Side-chain swaps in a nanobody against a bS18 acetyltransferase

The target was [ribosomal protein bS18]-alanine N-acetyltransferase from Desulfobacter sp.

Target sequence: MSNDNARNYAVRHHSPAKSKDIIGYICYRVFSDKMHILKVAVALEWRGKGIASWLINACLKRTVKIGVGAAFLEVRCSSISAVKLYLKLGFDIVEKRKNYYLNPKEDASVMTRTLKEES

Starting nanobody, numbered sequentially: QVQLVETGGGSVQAGDSLTLSCAASERISSDDPIGWYRQVPGKEREPVAALFGGGGGTNYADSVEGRFTISRDNAKNTMYLRMSSLKPEDTAVYYCAAGRLSSDDGIDLYWGQGTQVTVSS

The predicted pose of the binder on its target:
């Protein structure tokens, strides 16, 4: 079952000995001129290899082509590596939402990036 | 299916420079991301540099910051890694990688076969 408003964008690894493997994906929505990143996942054996960076940048580039001017997301404030990743990708922390997450309760950092059309 | 072939590897002394080249068998759009990875035997392949097409910028591993430069020549369908101030710890097999953007469903990731770089102290 899928969310009708959510979209997925996957990275597939092509191996001569095997069919393609999905090694990461991004789930997001677009409404108005904004993109909301809902989830980024990378297979355990592929973590630390920059796959998330490839995925996020490719997805942002496609959404810019359809008129999206900004992307935003929430991360747990304690997720230091995720925050560092998004900072390196040009996102800025713009807000903290108290008790946004449950199980366990935790504040979220809201991060945004303005998207520019490039040629 | 895209094939990537690396050249330019070899043995050099610490402090030297090398430029690696990676030729693609099919056209890689200026919008498609490219990257370089490296692997030391017994360790996992690690990212070195990435160039995100269409003004998405570059990322470099901290260990190569300021010393390595990724670039591409779209007319030659070739990507490059210029490596300067090489250190013995840069010794590894270097792999190029390219993502081909598909329509709405993702990126297809392709790898080269690798080229050896050996840096002697």
């Amino acid at each position: 079952m899928s969310n009708d408003n959510a979209r997925n964008y996957a990275v597939r690894h092509h191996s001569p000995a095997k069919s393609k493997d999905i090694i990461g994906y991004i789930c997001y929505r677009v409404f108005s001129d904004k993109m909301h990143i809902l989830k980024v996942a990378v297979a355990l054996e592929w973590r630390g290899k920059g796959i998330a960076s490839w995925l996020i940048n490719a997805c942002l580039k496609r959404t810019v082509k359809i008129g999206v001017g900004a992307a935003f997301l929430e991360v747990r404030c304690s997720s230091i590596s995720a925050v560092k990743l998004y900072l390196k990708l040009g996102f800025d922390i713009v807000e903290k939402r108290k008790n946004y997450y449950l199980n366990p309760k935790e504040d979220a950092s809201v991060m945004t990036r303005t998207l520019k059309e490039e040629s | 299916q895209v094939q990537l072939v690396e050249t330019g590897g070899g043995s050099v002394q610490a402090g030297d420079s090398l430029t690696l080249s990676c030729a693609a068998s099919e056209r890689i759009s200026s919008d498609d991301p490219i990257g370089w990875y490296r692997q030391v035997p017994g360790k996992e392949r690690e990212p070195v540099a990435a160039l995100f097409g269409g003004g998405g910028g570059t990322n470099y591993a901290d260990s190569v910051e300021g010393r390595f430069t990724i670039s591409r020549d779209n007319a030659k369908n070739t990507m490059y890694l210029r490596m300067s101030s090489l250190k013995p710890e840069d010794t590894a097999v270097y792999y190029c990688a390219a993502g081909r953007l598909s329509s709405d469903d993702g990126i297809d990731l392709y790898w080269g076969q690798g080229t050896q770089v050996t840096v002697s102290s």

All structures and outcomes here came from computational predictions of the interface, and none was measured.

In round 1, p.Gly54Gln/p.Tyr110Arg greatly weakened the predicted interaction relative to the starting design, the first reference. In CDR2, the Gly54 backbone had hydrogen-bonded to target Lys61, while Tyr110 in CDR3 had rested against target His14. The variant could not be placed reliably, so neither swap could be singled out.

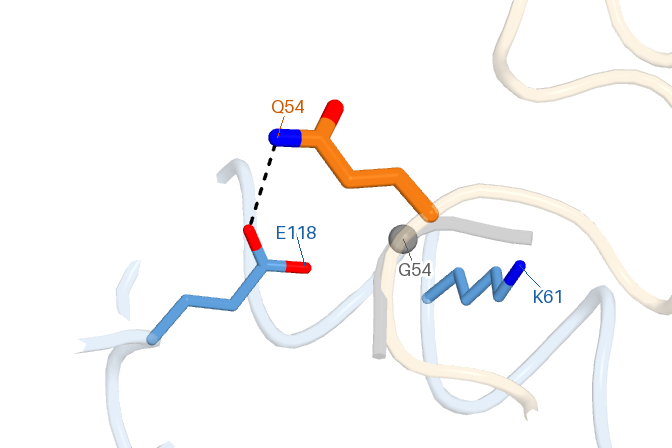
The p.Gly54Gln swap, with the old residue in gray, the new in orange and target Lys61 and Glu118 in blue. In every panel, a dashed line is a polar contact in that particular model; only those that persist from model to model count as bonds in the text.

In round 2, predicted binding after p.Gly35Leu deteriorated sharply. Gly35 in CDR1 had only grazed target Trp54, and the leucine variant had no dependable binding geometry. Glycine's lack of a side chain probably left room for the target's indole ring.

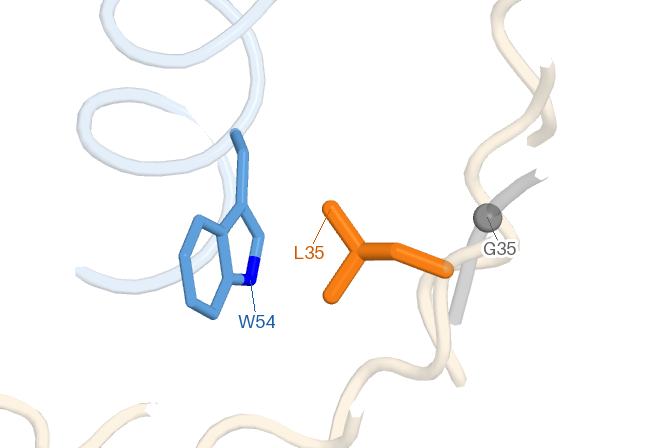
The p.Gly35Leu swap beside target Trp54.

For round 3, our model estimated that p.Asp108Tyr diminished binding. Asp108 in CDR3 had formed a salt bridge with target Arg12 and a hydrogen bond with target His14. No trustworthy complex emerged, but losing the negative charge was a plausible cause.

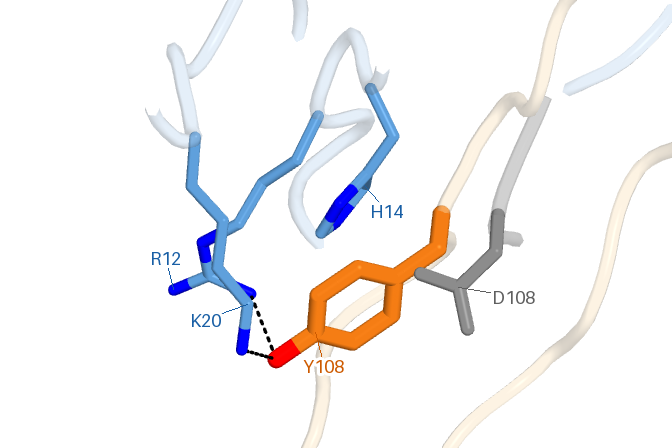
The p.Asp108Tyr swap with target Arg12, His14 and Lys20.

Following p.Phe52Gly/p.Gly106Ile in round 4, the complex was predicted to be less stable. Phe52 in CDR2 had covered Ser53, Trp54 and Asn57 of the target, and in CDR3 the Gly106 backbone had hydrogen-bonded to target Tyr9. Removing the ring may have cost packing, though the variant's placement was uncertain and the swaps were not separated.

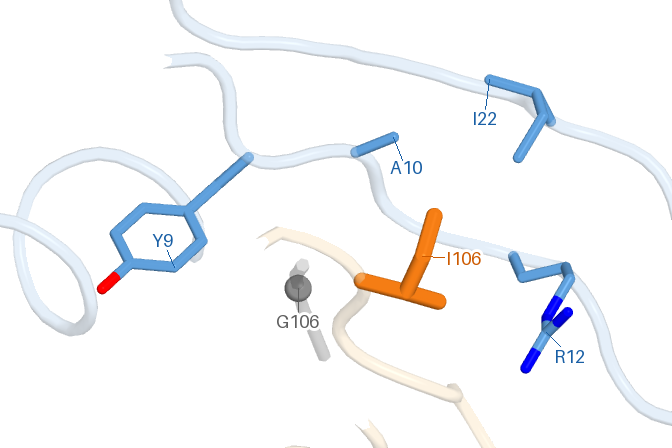
The p.Gly106Ile swap with target Tyr9, Ala10, Arg12 and Ile22.

In round 5, p.Ser102Asp/p.Gly106Tyr was predicted to make a better binder, and both CDR3 swaps entered the reference. Tyr106 traded the backbone bond to target Tyr9 for packing against target Ala10, Arg12 and Ile22. Ser102 had hydrogen-bonded to target Arg12 and Arg62, whereas Asp102 found no lasting partner. Nearby, binder Asp104 gained a salt bridge to target Arg62, and binder Ile107 reached target Leu55. The broad aromatic contact probably helped, although neither swap was tested alone.

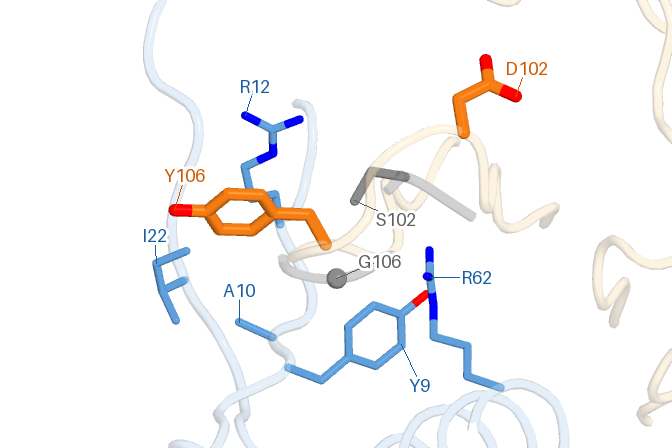
The p.Ser102Asp/p.Gly106Tyr swaps with target Tyr9, Ala10, Arg12, Ile22 and Arg62.

Versus that reference, p.Pro33Ser in round 6 was modelled to bind better and was kept. Both residues lay against target Trp54 from CDR1, so the local contact did not explain the gain. Elsewhere, binder Asp102 and Asp105 formed salt bridges with target Arg12 and Arg62 respectively, while backbone bonds to target Lys61 and Arg62 disappeared. Relieving proline's rigidity may have let the loops resettle.

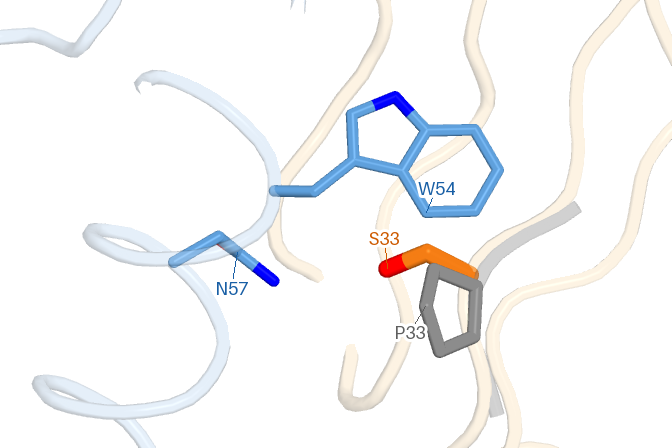
The p.Pro33Ser swap with target Trp54 and Asn57.

In the p.Leu101Phe variant of round 7, the predicted interaction was weakened. Leu101 in CDR3 had just brushed target Tyr9 and Ala58, and the ring pressed against both, as well as target Arg62. However, binder Asp105 lost its bridge to that arginine, and binder Phe52 and Ile107 lost contact with target Leu89 and Val11 respectively. These losses apparently outweighed the added packing.

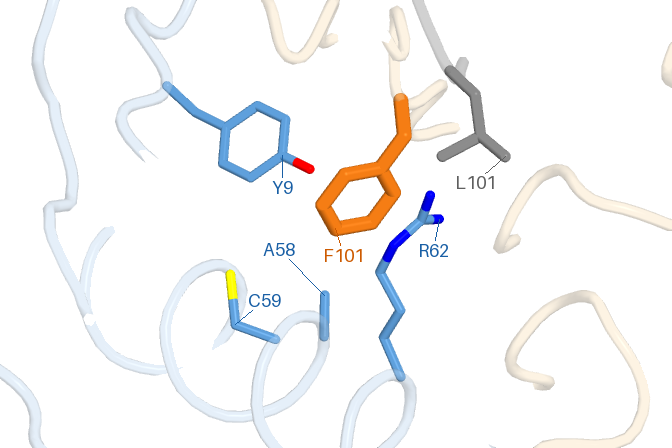
The p.Leu101Phe swap with target Tyr9, Ala58, Cys59 and Arg62, the old binder overlaid on the new pose.

In round 8, computed binding after p.Gly55Lys/p.Asp108Gln deteriorated. Gly55 in CDR2 had scarcely reached target Glu118, and lysine made no consistent contact. Gln108 still hydrogen-bonded to target His14, but its neutral amide could not form a salt bridge with target Arg12, and binder Asp102 lost its bridge there too. As in round 3, this suggested a preference for an acid at position 108.

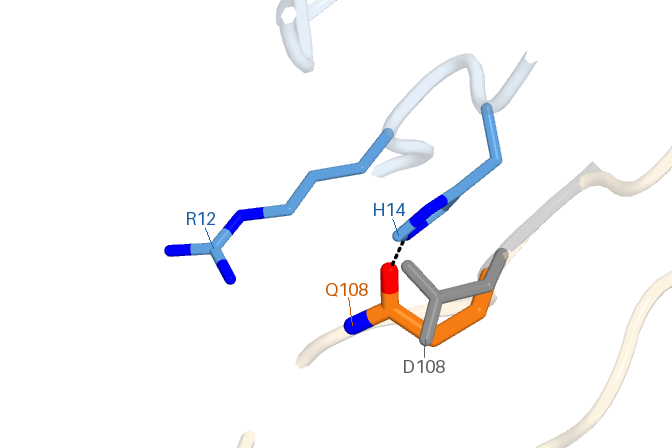
The p.Asp108Gln swap with target Arg12 and His14.

For round 9, the model estimated that p.Ser33Met/p.Leu109Pro greatly diminished binding. Leu109 in CDR3 had paired its backbone with target strand residues Arg12 and His14, its side chain meeting target His13, Trp46 and Trp54. Proline lacks the amide hydrogen that such pairing uses, and methionine might have crowded target Trp54. Without a reliable structure, both explanations remained inferences.

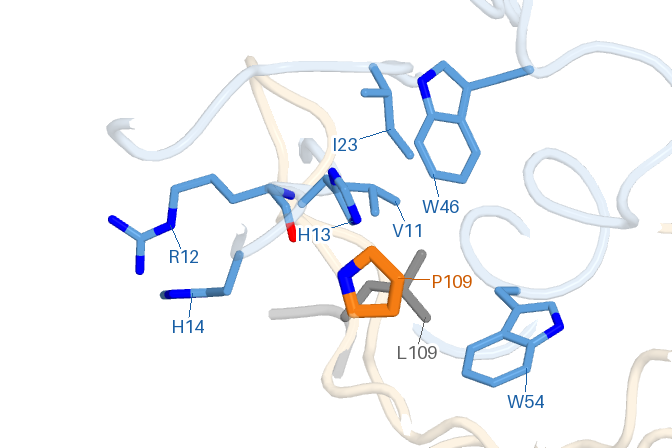
The p.Leu109Pro swap overlaid on the earlier design's pose, near target Arg12, His13, His14, Trp46 and Trp54.

Following p.Gly35Tyr in round 10, the modelled complex was far less stable. The light contact with target Trp54 gave way to an unresolved arrangement, as it had with leucine. Both results suggested that this CDR1 position had no room for bulk.

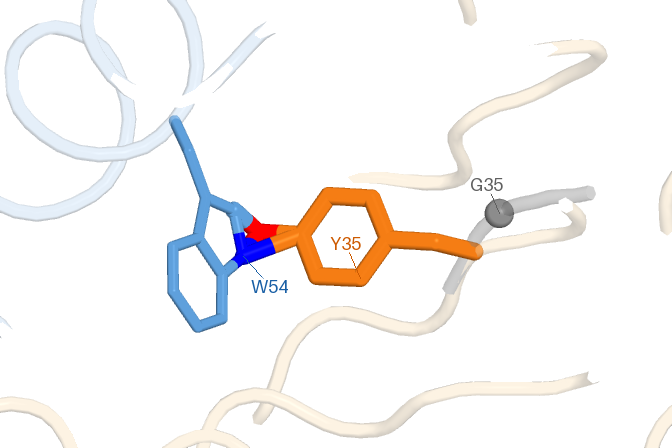
The p.Gly35Tyr swap beside target Trp54.

In round 11, p.Tyr106Arg was predicted to leave a poorer binder than the reference. Tyrosine had spanned target Ala10, Arg12 and Ile22, whereas arginine touched only Arg12, bringing like charges together. Repulsion and reduced packing probably both contributed.

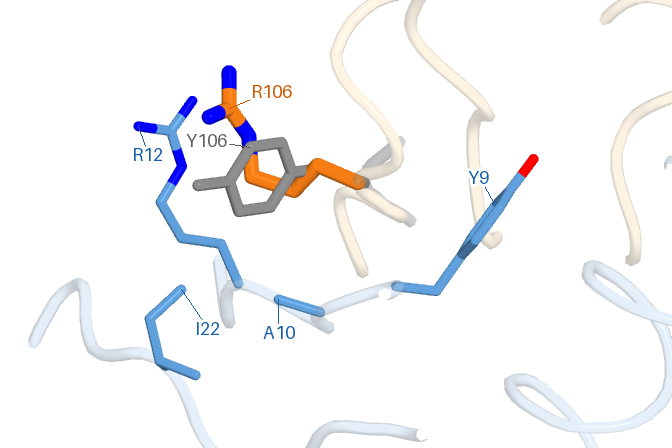
The p.Tyr106Arg swap with target Tyr9, Ala10, Arg12 and Ile22.

In round 12, p.Asp105Leu was computed to bind about as well as the reference and was not adopted. This CDR3 position lost its packing with target Tyr9 and its salt bridge to target Arg62, but kept its backbone bond to target Ala10. The main chain seemed to matter more than the side chain here.

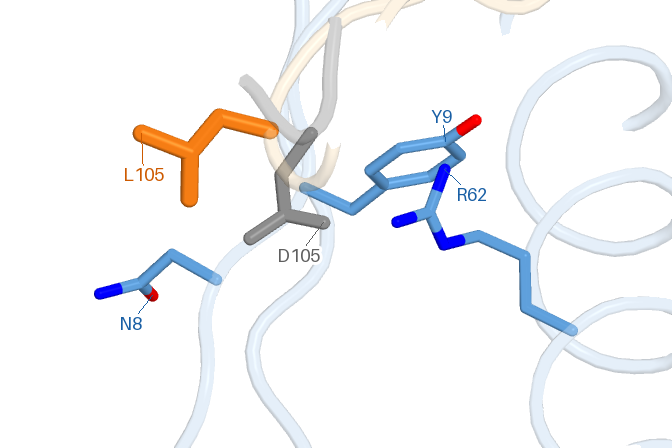
The p.Asp105Leu swap with target Asn8, Tyr9 and Arg62.

In the p.Gly99Leu/p.Leu101Phe variant of round 13, the predicted interaction was greatly strengthened, making it the new reference. Gly99 in CDR3 had hardly met target Trp54, while leucine lay against both that ring and target Leu55. Phe101 engaged target Tyr9, Ala58, Cys59 and Arg62. The binder shifted, gaining hydrogen bonds from its Gln1 to target His14 and its Ser33 to target Trp54, while giving up its Asp105 salt bridge and some Phe52 contacts. Phe101 alone had been unfavorable in round 7, so Leu99 made the difference in its presence, perhaps by completing a continuous hydrophobic surface. Leu99 alone was not tested.

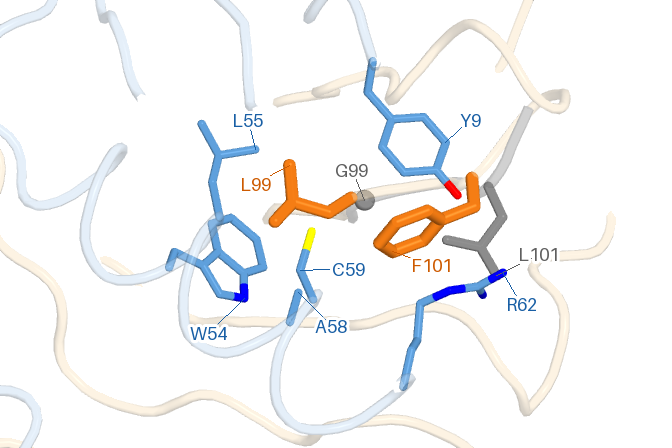
The p.Gly99Leu/p.Leu101Phe swaps with target Tyr9, Trp54, Leu55, Ala58, Cys59 and Arg62, the old binder overlaid on the new pose.

In round 14, predicted binding after p.Phe101Trp/p.Leu109Gln deteriorated severely. Trp101 retained phenylalanine's partners. Gln109 kept the backbone pairing but exchanged packing against target His13 and Trp54 for a hydrogen bond to that histidine. Binder Leu99 also parted from target Leu55, and binder Ser33 lost its bond to target Trp54. An oversized ring, a polar group in a hydrophobic site, or both could have been responsible.

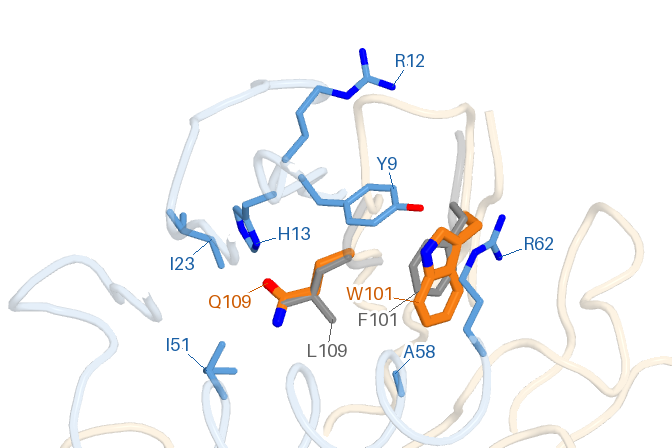
The p.Phe101Trp/p.Leu109Gln swaps among target residues including Tyr9, Arg12, His13, Ala58 and Arg62.

For round 15, our model estimated that p.Ala98Val/p.Phe101Tyr strongly diminished binding. Position 98 in CDR3 only skimmed target Trp54 with either residue, while Tyr101 lost contact with target Ala58. The links from binder Ser33 and Leu99 that had broken in round 14 broke again. The hydroxyl may have suited this largely nonpolar site poorly, or valine may have displaced the loop.

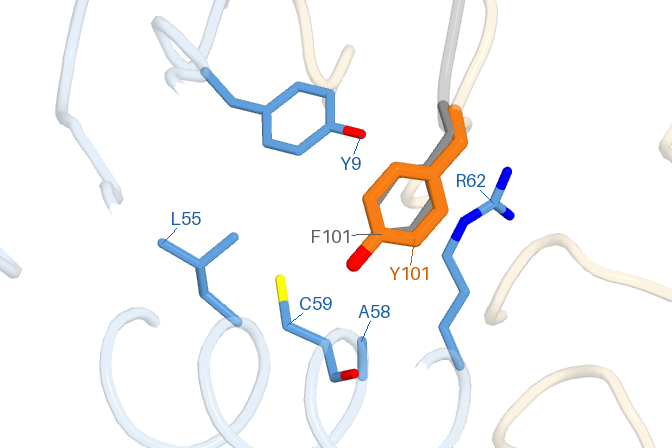
The p.Phe101Tyr swap with target Tyr9, Leu55, Ala58, Cys59 and Arg62.

Following p.Ile107Asn in round 16, the complex was predicted to be much less stable. Ile107 in CDR3 had sat against target Tyr9 and Leu55. Asparagine preserved the backbone pairing with target Ala10 and Arg12 and hydrogen-bonded to target Tyr9, but no longer reached the leucine. Binder Gln1 and Ser33 also lost their hydrogen bonds. New polar contacts, including others to target Lys49 and Lys88, apparently could not replace hydrophobic burial.

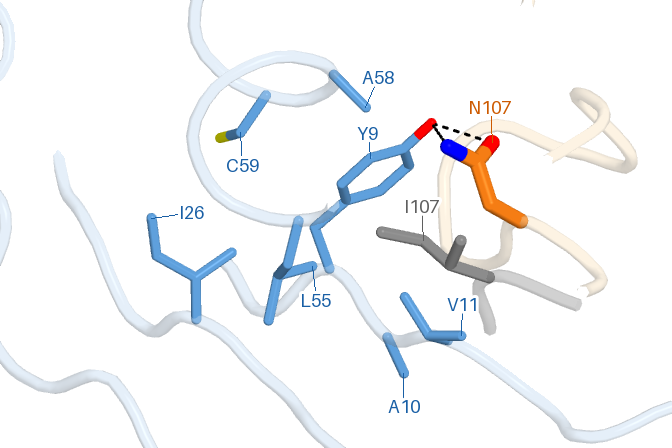
The p.Ile107Asn swap among target residues including Tyr9, Ala10, Val11 and Leu55.

In round 17, p.Phe52Ser was predicted to leave a far poorer binder than the reference. The CDR2 ring had lain along target helix residues Trp54, Asn57, Ala58 and Lys61, whereas serine reached only the lysine. Together with round 4, this suggested that the position needed a large side chain to cover the helix.

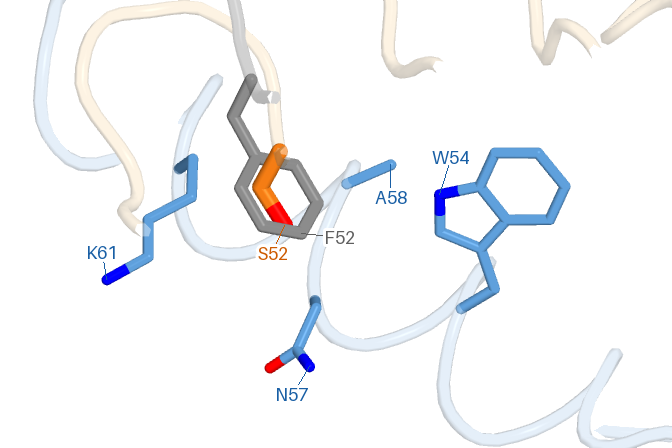
The p.Phe52Ser swap with target Trp54, Asn57, Ala58 and Lys61.

The best design came from round 13 and carried p.Pro33Ser/p.Gly99Leu/p.Leu101Phe/p.Ser102Asp/p.Gly106Tyr. It was predicted to bind far better than the start, with a confidently modelled interface.

Its sequence: QVQLVETGGGSVQAGDSLTLSCAASERISSDDSIGWYRQVPGKEREPVAALFGGGGGTNYADSVEGRFTISRDNAKNTMYLRMSSLKPEDTAVYYCAALRFDSDDYIDLYWGQGTQVTVSS

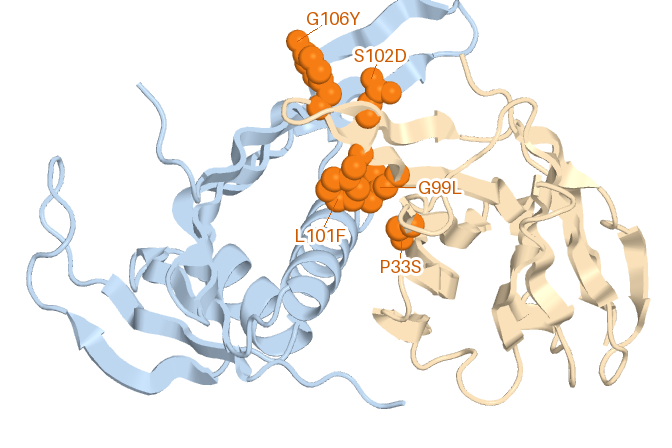
The whole final complex, with the target in pale blue, the binder in pale orange and side chains that differed from the start as orange spheres.

Overall, the predictions favored a binder that covered the target's Trp54 helix with hydrophobic side chains: Phe52, Leu99 together with Phe101, Ile107 and Leu109. They also favored pairing the binder backbone at positions 105, 107 and 109 with the target strand from Ala10 to His14. Beside target Arg12, they preferred an acid at binder position 108 and an aromatic ring at 106, and beside target Trp54, serine over proline at 33. They argued against bulk at binder position 35, a positive charge at 106, and small or polar replacements at 52 and 107. Proline or glutamine at 109 and tryptophan or tyrosine at 101 also looked best avoided, although those were tested only alongside other swaps.